# A minibinder against ureidoglycolate hydrolase

The target is ureidoglycolate hydrolase from Oscillospiraceae.

Target sequence: MKIIETITAESFAPYGKVLQFSGEKPDTCFEIIVTEEKSPWRLAMFRVKNTECLRLECHPTSLESFEPVRGTGILLAAAPETPHDYHAFLLDCPVCLHKGVWHNMVTLSAETIVKIAENLEVNSEFFELPSPIAAAVILKEEDK

Starting binder: MTISFDDLEELLGGYELVFQPILTEEEIERADEENPGFAQNQKDADEETDAILRAVRERYANR

Structure prediction before any mutation:
Amino acid sequence: MKIIETITAESFAPYGKVLQFSGEKPDTCFEIIVTEEKSPWRLAMFRVKNTECLRLECHPTSLESFEPVRGTGILLAAAPETPHDYHAFLLDCPVCLHKGVWHNMVTLSAETIVKIAENLEVNSEFFELPSPIAAAVILKEEDK
Amino acid sequence: MTISFDDLEELLGGYELVFQPILTEEEIERADEENPGFAQNQKDADEETDAILRAVRERYANR
């Protein structure tokens, strides 16, 4: 069982960068967050309709950003060395995964629309989960 | 547009959203044999999950 986490620079740091102003230079109107040296890249739209996840994927040699456009989506992420130790995040802000981070998405709405920027050349590896995972509700654990 | 965490928590009320394995019928049966009432509790939790997720979907369908 995994809680749904809020994306912050701290909580997401093992998995990627949050595409936001860092506050390091408070007067800047322009800040580079992620750079890829390989020149060919692409932009895509991704429509998430699945509510269950049976596997994770990673891209060892390419970067991939996710910008939520519409709907309510959950981003699953795990560090490259521990694909079984996934974390779930509400995808409410744009992020860019580190290379090799295991990931997948599900939607809580009818669909979730995401804009993707990534290297043109993408290699994928897959990790099969022992059983499908999905969102569920539980009563909050109260102070007793 | 996308939902904020605060908006999602408002829809959840006294519930918390989690991510977890989907149990098979065999796993539910085995758990109920060890702890009578488990299968009914699982059914009640699934129904509540469906109701809350339906509310999330309806909020975005009416935009």
């Amino acid at each position: 069982m995994k809680i749904i986490e809020t994306i912050t620079a701290e909580s997401f740091a093992p998995y990627g960068k949050v595409l936001q102003f860092s506050g390091e230079k408070p007067d800047t109107c322009f800040e580079i967050i992620v750079t890829e040296e390989k020149s060919p890249w692409r932009l895509a739209m991704f429509r998430v309709k699945n509510t269950e996840c049976l596997r994770l994927e990673c891209h060892p040699t390419s970067l991939e950003s996710f910008e939520p456009v519409r709907g309510t989506g959950i981003l699953l992420a795990a560090a490259p060395e521990t694909p079984h130790d996934y974390h779930a995040f509400l995808l409410d802000c744009p992020v860019c995964l580190h290379k090799g981070v295991w990931h997948n998405m599900v939607t809580l709405s009818a669909e979730t629309i995401v804009k993707i920027a990534e290297n043109l050349e993408v290699n994928s590896e897959f990790f099969e989960l022992p059983s499908p995972i999905a969102a569920a509700v539980i009563l909050k654990e109260e102070d007793k | 547009m996308t939902i904020s965490f605060d908006d999602l928590e408002e829809l959840l009320g006294g519930y918390e959203l989690v991510f977890q394995p989907i149990l098979t019928e065999e796993e539910i049966e085995r758990a109920d044999e060890e702890n009578p009432g488990f299968a009914q509790n699982q059914k009640d939790a699934d129904e509540e999950t469906d109701a809350i997720l339906r509310a999330v979907r309806e909020r975005y369908a009416n935009r």

All structures and binding outcomes here are computed predictions, with no experiment behind them.

## The binder's strand and N-terminus

The first variant is I3T+F19M. Binder I3 rests against target T72, while F19, on the binder's strand, sits among hydrophobic target residues including I74, L76, V106 and I133. For binding, the pair is predicted to be beneficial, and it becomes the reference. T3 adds a hydrogen bond to target T72, and M19 keeps the ring's contacts. The new hydroxyl may help, or flexible methionine may fit the pocket more comfortably.

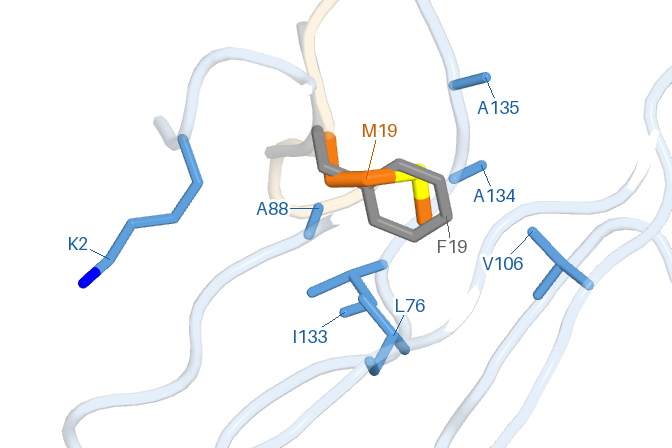
F19M near target L76, V106 and I133, with the old side chain gray, the new one orange and target residues blue. Throughout, dashed lines are the polar contacts of just the one model drawn; the text goes by what most predictions agree on, which may be fewer bonds.

Next comes T3H+G14V+T49Y. Binder T3 bonds to target T72, G14 pairs with the backbone of target K140, and T49 bonds to that of target V137. Relative to the reference, the model strongly disfavors this complex. H3 has no stable contact, and Y49 lies against target A135 to V137 without the hydrogen bond. V14 keeps its pairing, so losing the threonines' bonds is a plausible cost.

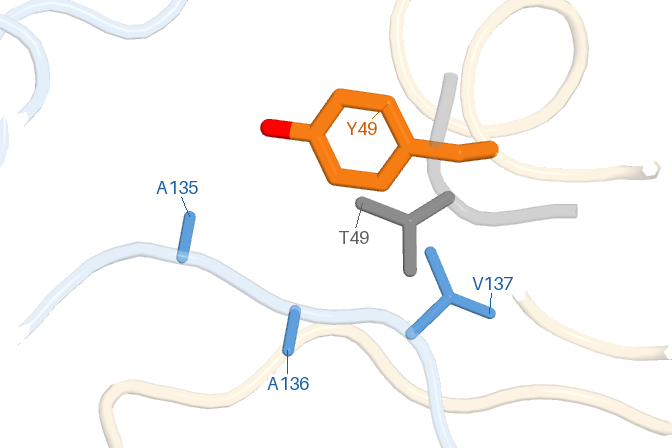
T49Y beside target A135, A136 and V137.

L12E+M19R changes binder L12, which only grazes target V137, and M19 in the pocket. The predicted effect is a large reduction in binding, and no reliable pose emerges. Burying arginine's charge among hydrophobic side chains is the likeliest problem, though E12 may contribute.

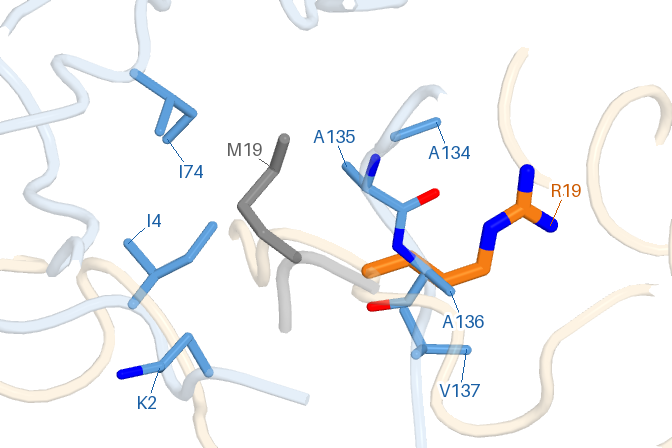
M19R laid onto the earlier pose, near target I4, I74 and A135.

In E16D+L17G+R57Y, binder E16 starts out paired with the backbone of target I138, L17 pairs and packs with target I4, and R57 touches target S109 and A110. These edits are expected to make the binder much less sticky, and the model cannot place it with confidence. Glycine removes a hydrophobic side chain and may loosen the strand, although its effect is not isolated.

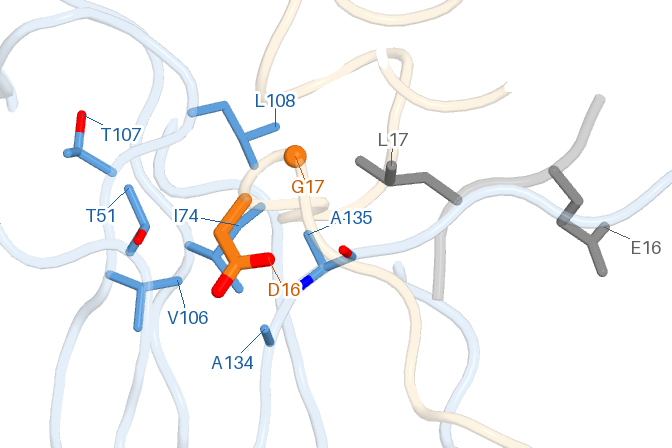
L17G and E16D laid onto the earlier pose, near target V106, L108 and A135.

## The first helix and the loop before the strand

F5Y+Y15H alters binder F5, which lies on target E5, T6 and L90, and Y15, which covers target V137 to L139. The change is predicted to benefit binding, and both edits enter the reference. Y5 keeps the ring's packing and adds a hydrogen bond to the backbone of target I4, a likely gain. H15 touches target V137 and L139, and binder L17 picks up target A135 to V137.

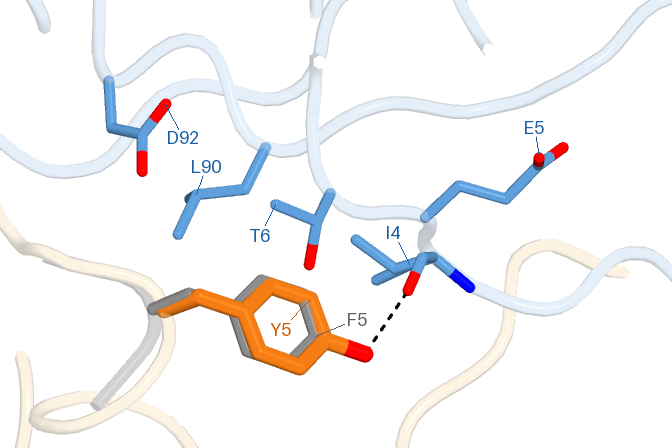
F5Y among target I4, E5, T6, L90 and D92.

H15Y+E16R replaces that histidine on target V137 and L139, along with the glutamate paired with target I138. In the model, this disfavors complex formation. Y15 regains target I138, and R16 keeps the pairing and touches target I3, but binder L17 loses target A135 and A136. The larger ring at 15 may shift how the strand sits.

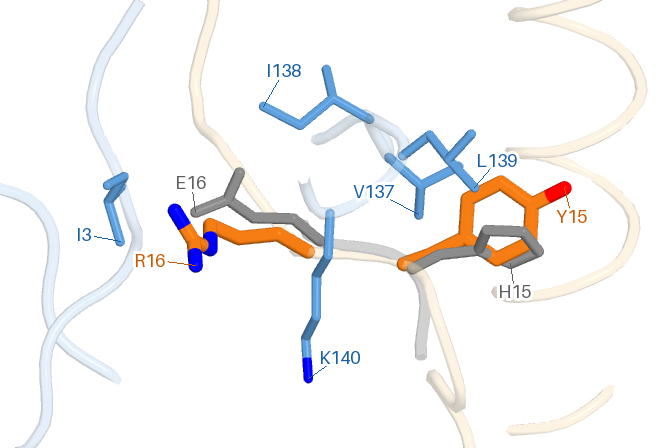
H15Y and E16R near target I3 and V137 to K140.

The next variant is Y5H+G14D+M19W. Binder Y5 bonds to target I4, G14 lightly brushes target K140, and M19 fills the pocket. Predicted binding falls sharply, with no dependable pose. Tryptophan may be too large for the pocket, but the edits to the helix and loop could also be responsible.

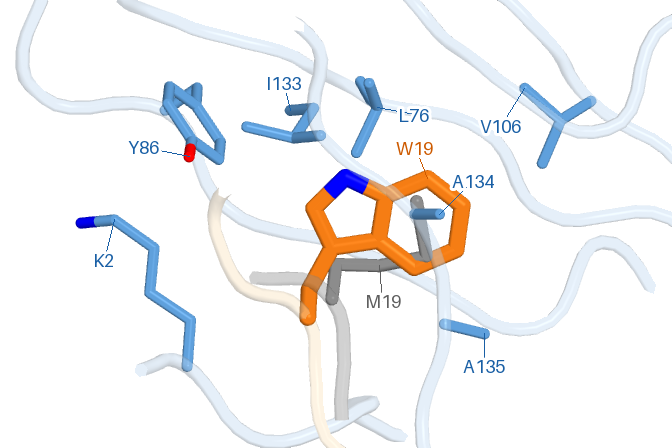
M19W near target L76, Y86, V106 and I133.

Y5K+M19F swaps the binder's tyrosine on target I4 to T6 and L90, and restores the original pocket residue. The binder comes out less sticky in the prediction. F19 makes the same contacts as methionine, whereas K5 keeps the hydrogen bond but packs only on target L90. The missing ring at 5 is the more visible loss.

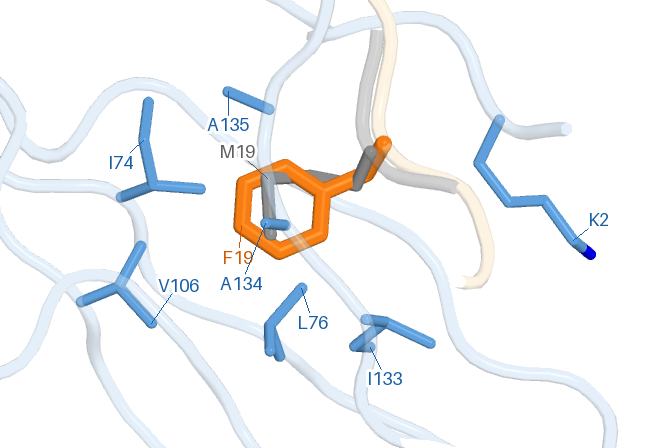
M19F among target I74, L76, V106 and I133.

E16Y+T49A changes binder E16, paired with target I138, and T49, which packs on target A136 and V137 and bonds to the latter's backbone. The computed effect on binding is highly detrimental. Y16 keeps the pairing and adds packing, but A49 cannot make the hydrogen bond. That loss, shared with T49Y, suggests the threonine's hydroxyl matters.

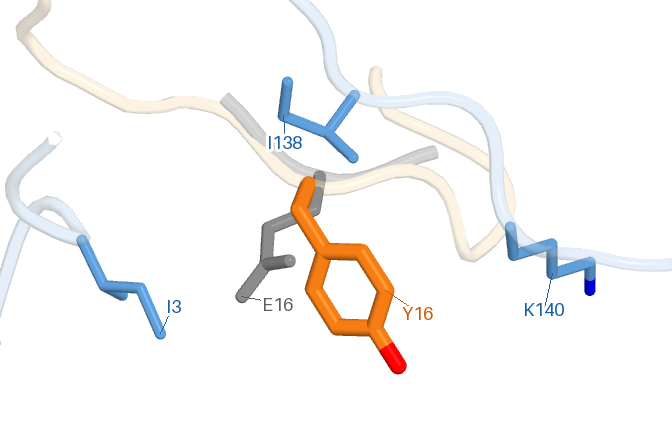
E16Y beside target I3, I138 and K140.

G14W+A45Y enlarges binder residues that hardly meet the target, G14 near its K140 and A45 near its V137 and L139. The pair is predicted to strongly disfavor the complex. W14 pairs with the backbone of target K140 and Y45 reaches target I138, while binder L17 loses target A135 and A136. The added bulk may displace the strand, or the loop may need glycine's flexibility.

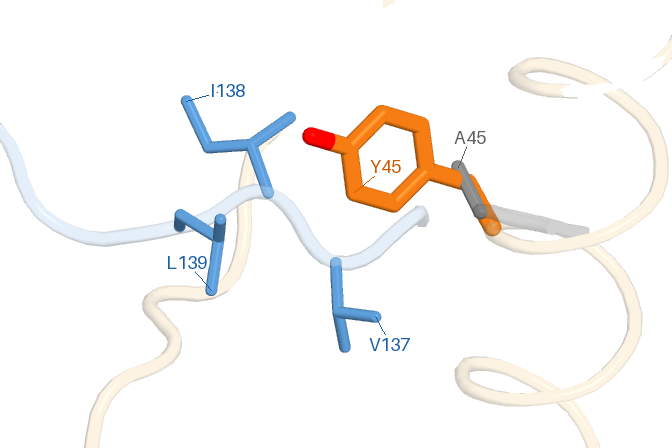
A45Y beside target V137, I138 and L139.

## The end of the strand and the flanking helices

T3S+M19S+I22T trims binder T3 on target T72, M19 in the pocket, and I22 on target E52 and P132 to A134. Modelled binding is greatly reduced, and the binder finds no convincing position. Each edit removes nonpolar surface, and serine at 19 would probably leave the pocket largely empty.

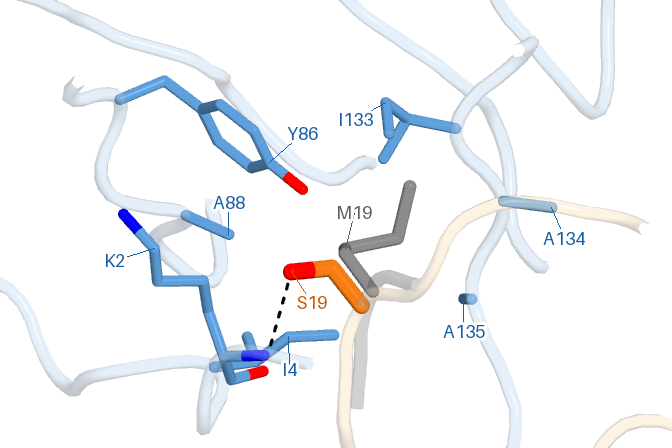
M19S near target Y86, A88, I133 and A135.

H15Y+Q20V+I22V involves binder H15 on target V137 and L139, Q20 on target M1 and A136, and I22 around target P132. It is expected to leave the binder less sticky. The backbone pairing at 20 and 22 survives, but V20 loses target A136 and V22 loses target A134. The shorter side chains may cover too little, and Y15 again comes with reduced packing by binder L17.

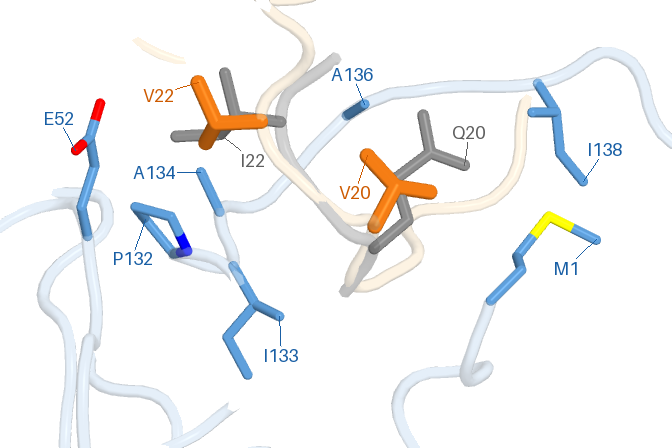
I22V and Q20V near target M1, E52, P132, A134 and A136.

Y5Q+L53A replaces binder Y5, spread over target I4 to T6 and L90, and L53, which meets target L108 from the last helix. The prediction is that this is detrimental to binding. Q5 retains only target L90, and A53 scarcely reaches target L108. Lost packing at either site could account for it.

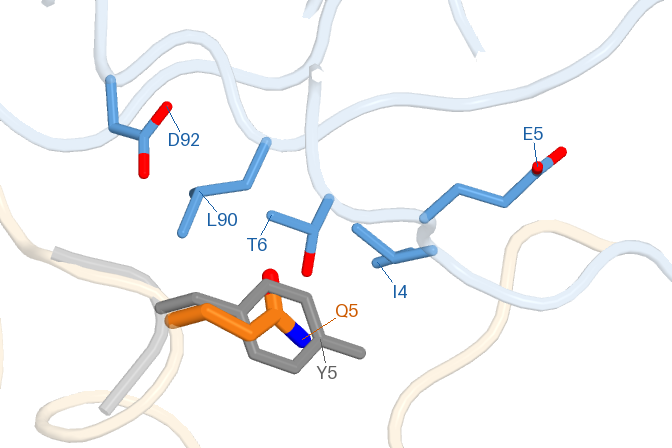
Y5Q near target I4, E5, T6 and L90.

## The N-terminus, loop and last helix

In T2V+E16R+I52V, binder T2 begins on target P68 to R70, E16 pairs with target I138, and I52 just skims target V137. The model favors this complex, and it becomes the reference. V2 packs on target P68, V69 and D92, V52 settles on target V137, and R16 keeps the pairing. Binder H15 now also bonds to target D143 and the backbone of target K140. Better nonpolar fit and a better-anchored loop may both help. Since E16R also appeared in a weaker variant, its own contribution is unclear.

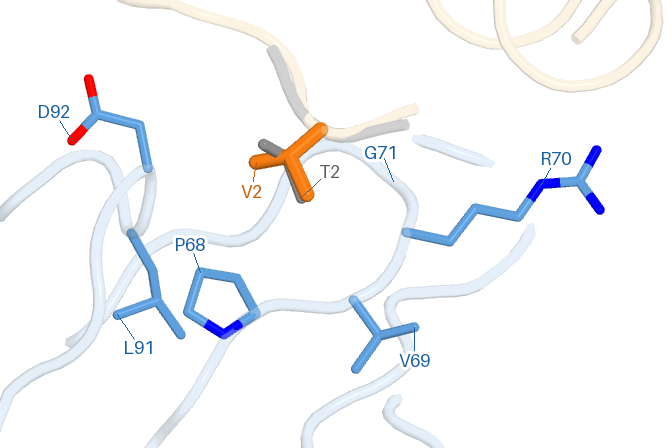
T2V near target P68, V69, R70 and D92.

S4T+H15Y+I22V changes binder S4, marginally in contact with target L90 and D92, H15 with its bonds to target K140 and D143, and I22 on target E52, P132 and A134. Predicted binding is reduced. T4 stays peripheral, Y15 makes neither hydrogen bond, and V22 lets go of target E52 and A134. Histidine seems better suited to this polar end of the site, though V22 may share the cost.

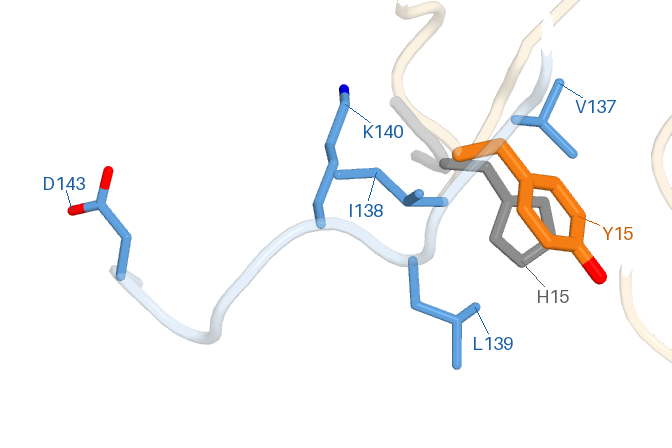
H15Y beside target V137, L139, K140 and D143.

M1G+I22V shortens binder M1, which lies on target R70, and the same I22 around target P132. The model makes this binder less sticky. G1 still pairs with the backbone of target G71 but loses target R70, and V22 again misses target E52 and A134. Binder H15 also loses its hydrogen bonds. Every I22V variant is predicted to be weaker, which hints that isoleucine's extra reach matters.

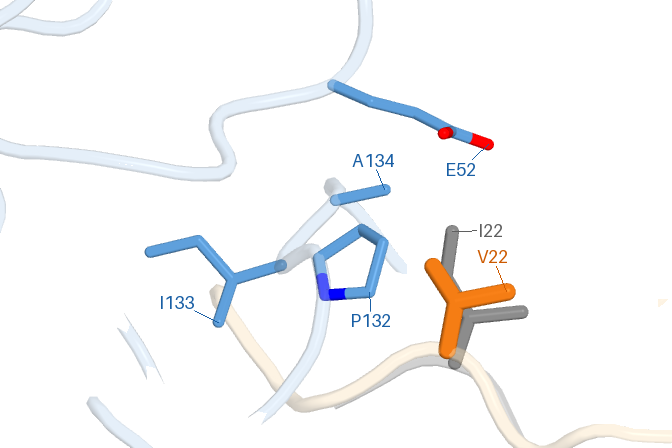
I22V near target E52, P132, I133 and A134.

H15L+R16F replaces binder H15, bonded to target K140 and D143, and R16, paired with target I138. For binding, the computed effect is detrimental. F16 adds packing on target I138 and K140, but L15 touches only target V137. Extra hydrophobic contact apparently does not make up for the histidine's polar bonds.

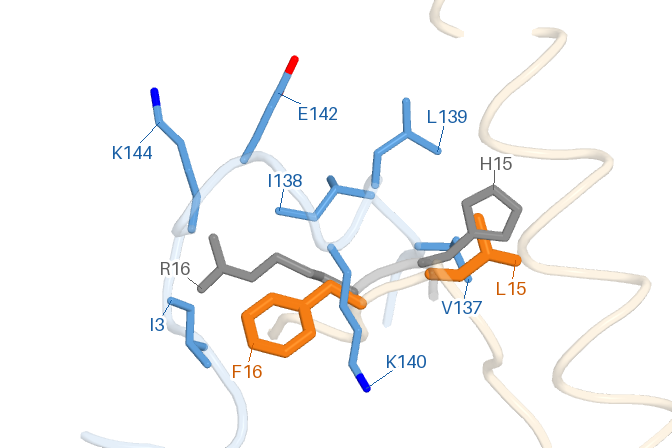
H15L and R16F near target V137, I138, L139 and K140.

S4N+R16I+Y60D alters binder S4, on the fringe of target L90 and D92, R16, paired with target I138, and Y60, which spans target R70, G71 and S109 to E111. Complex formation is predicted to be about the same, and the reference stays. N4 remains peripheral and I16 keeps the pairing. D60 gives up most of the ring's contacts but bonds to target T72 and S109, which may compensate.

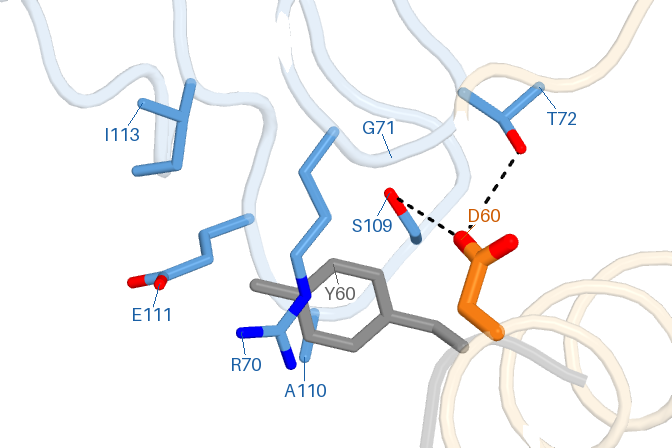
Y60D near target R70, T72, S109 and E111.

## What the target wants

The best design is T2V+I3T+F5Y+Y15H+E16R+F19M+I52V, with a confidently modelled interface and far better predicted binding than the start.

Final binder: MVTSYDDLEELLGGHRLVMQPILTEEEIERADEENPGFAQNQKDADEETDAVLRAVRERYANR

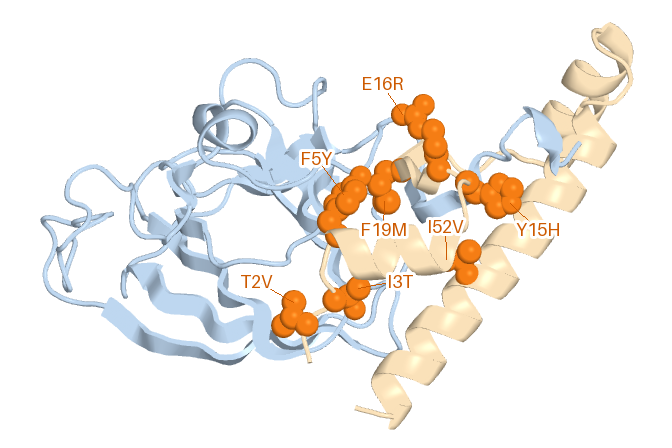
The final complex, with the target pale blue, the binder pale orange and side chains that differ from the start as orange spheres.

The predictions favor a binder strand, residues 16 to 22, paired along target P132 to I138 and carrying hydrophobic side chains: leucine at 17, methionine at 19 in the pocket, and isoleucine at 22. Phenylalanine also fits at 19, whereas variants with arginine, tryptophan or serine there all lose a reliable pose.

Around the strand, the models favor binder side chains that both pack and hydrogen-bond: T3 to target T72, Y5 to target I4, H15 to target K140 and D143, and T49 to target V137. Binder V2, V52 and L53 add nonpolar packing, while positions 4, 16 and 60 appear to tolerate some change.

The predictions argue against replacing binder G14, putting a large ring at 45 or 49, or trimming the hydrophobic contacts. Because every variant combines edits, these preferences for individual positions remain inferences.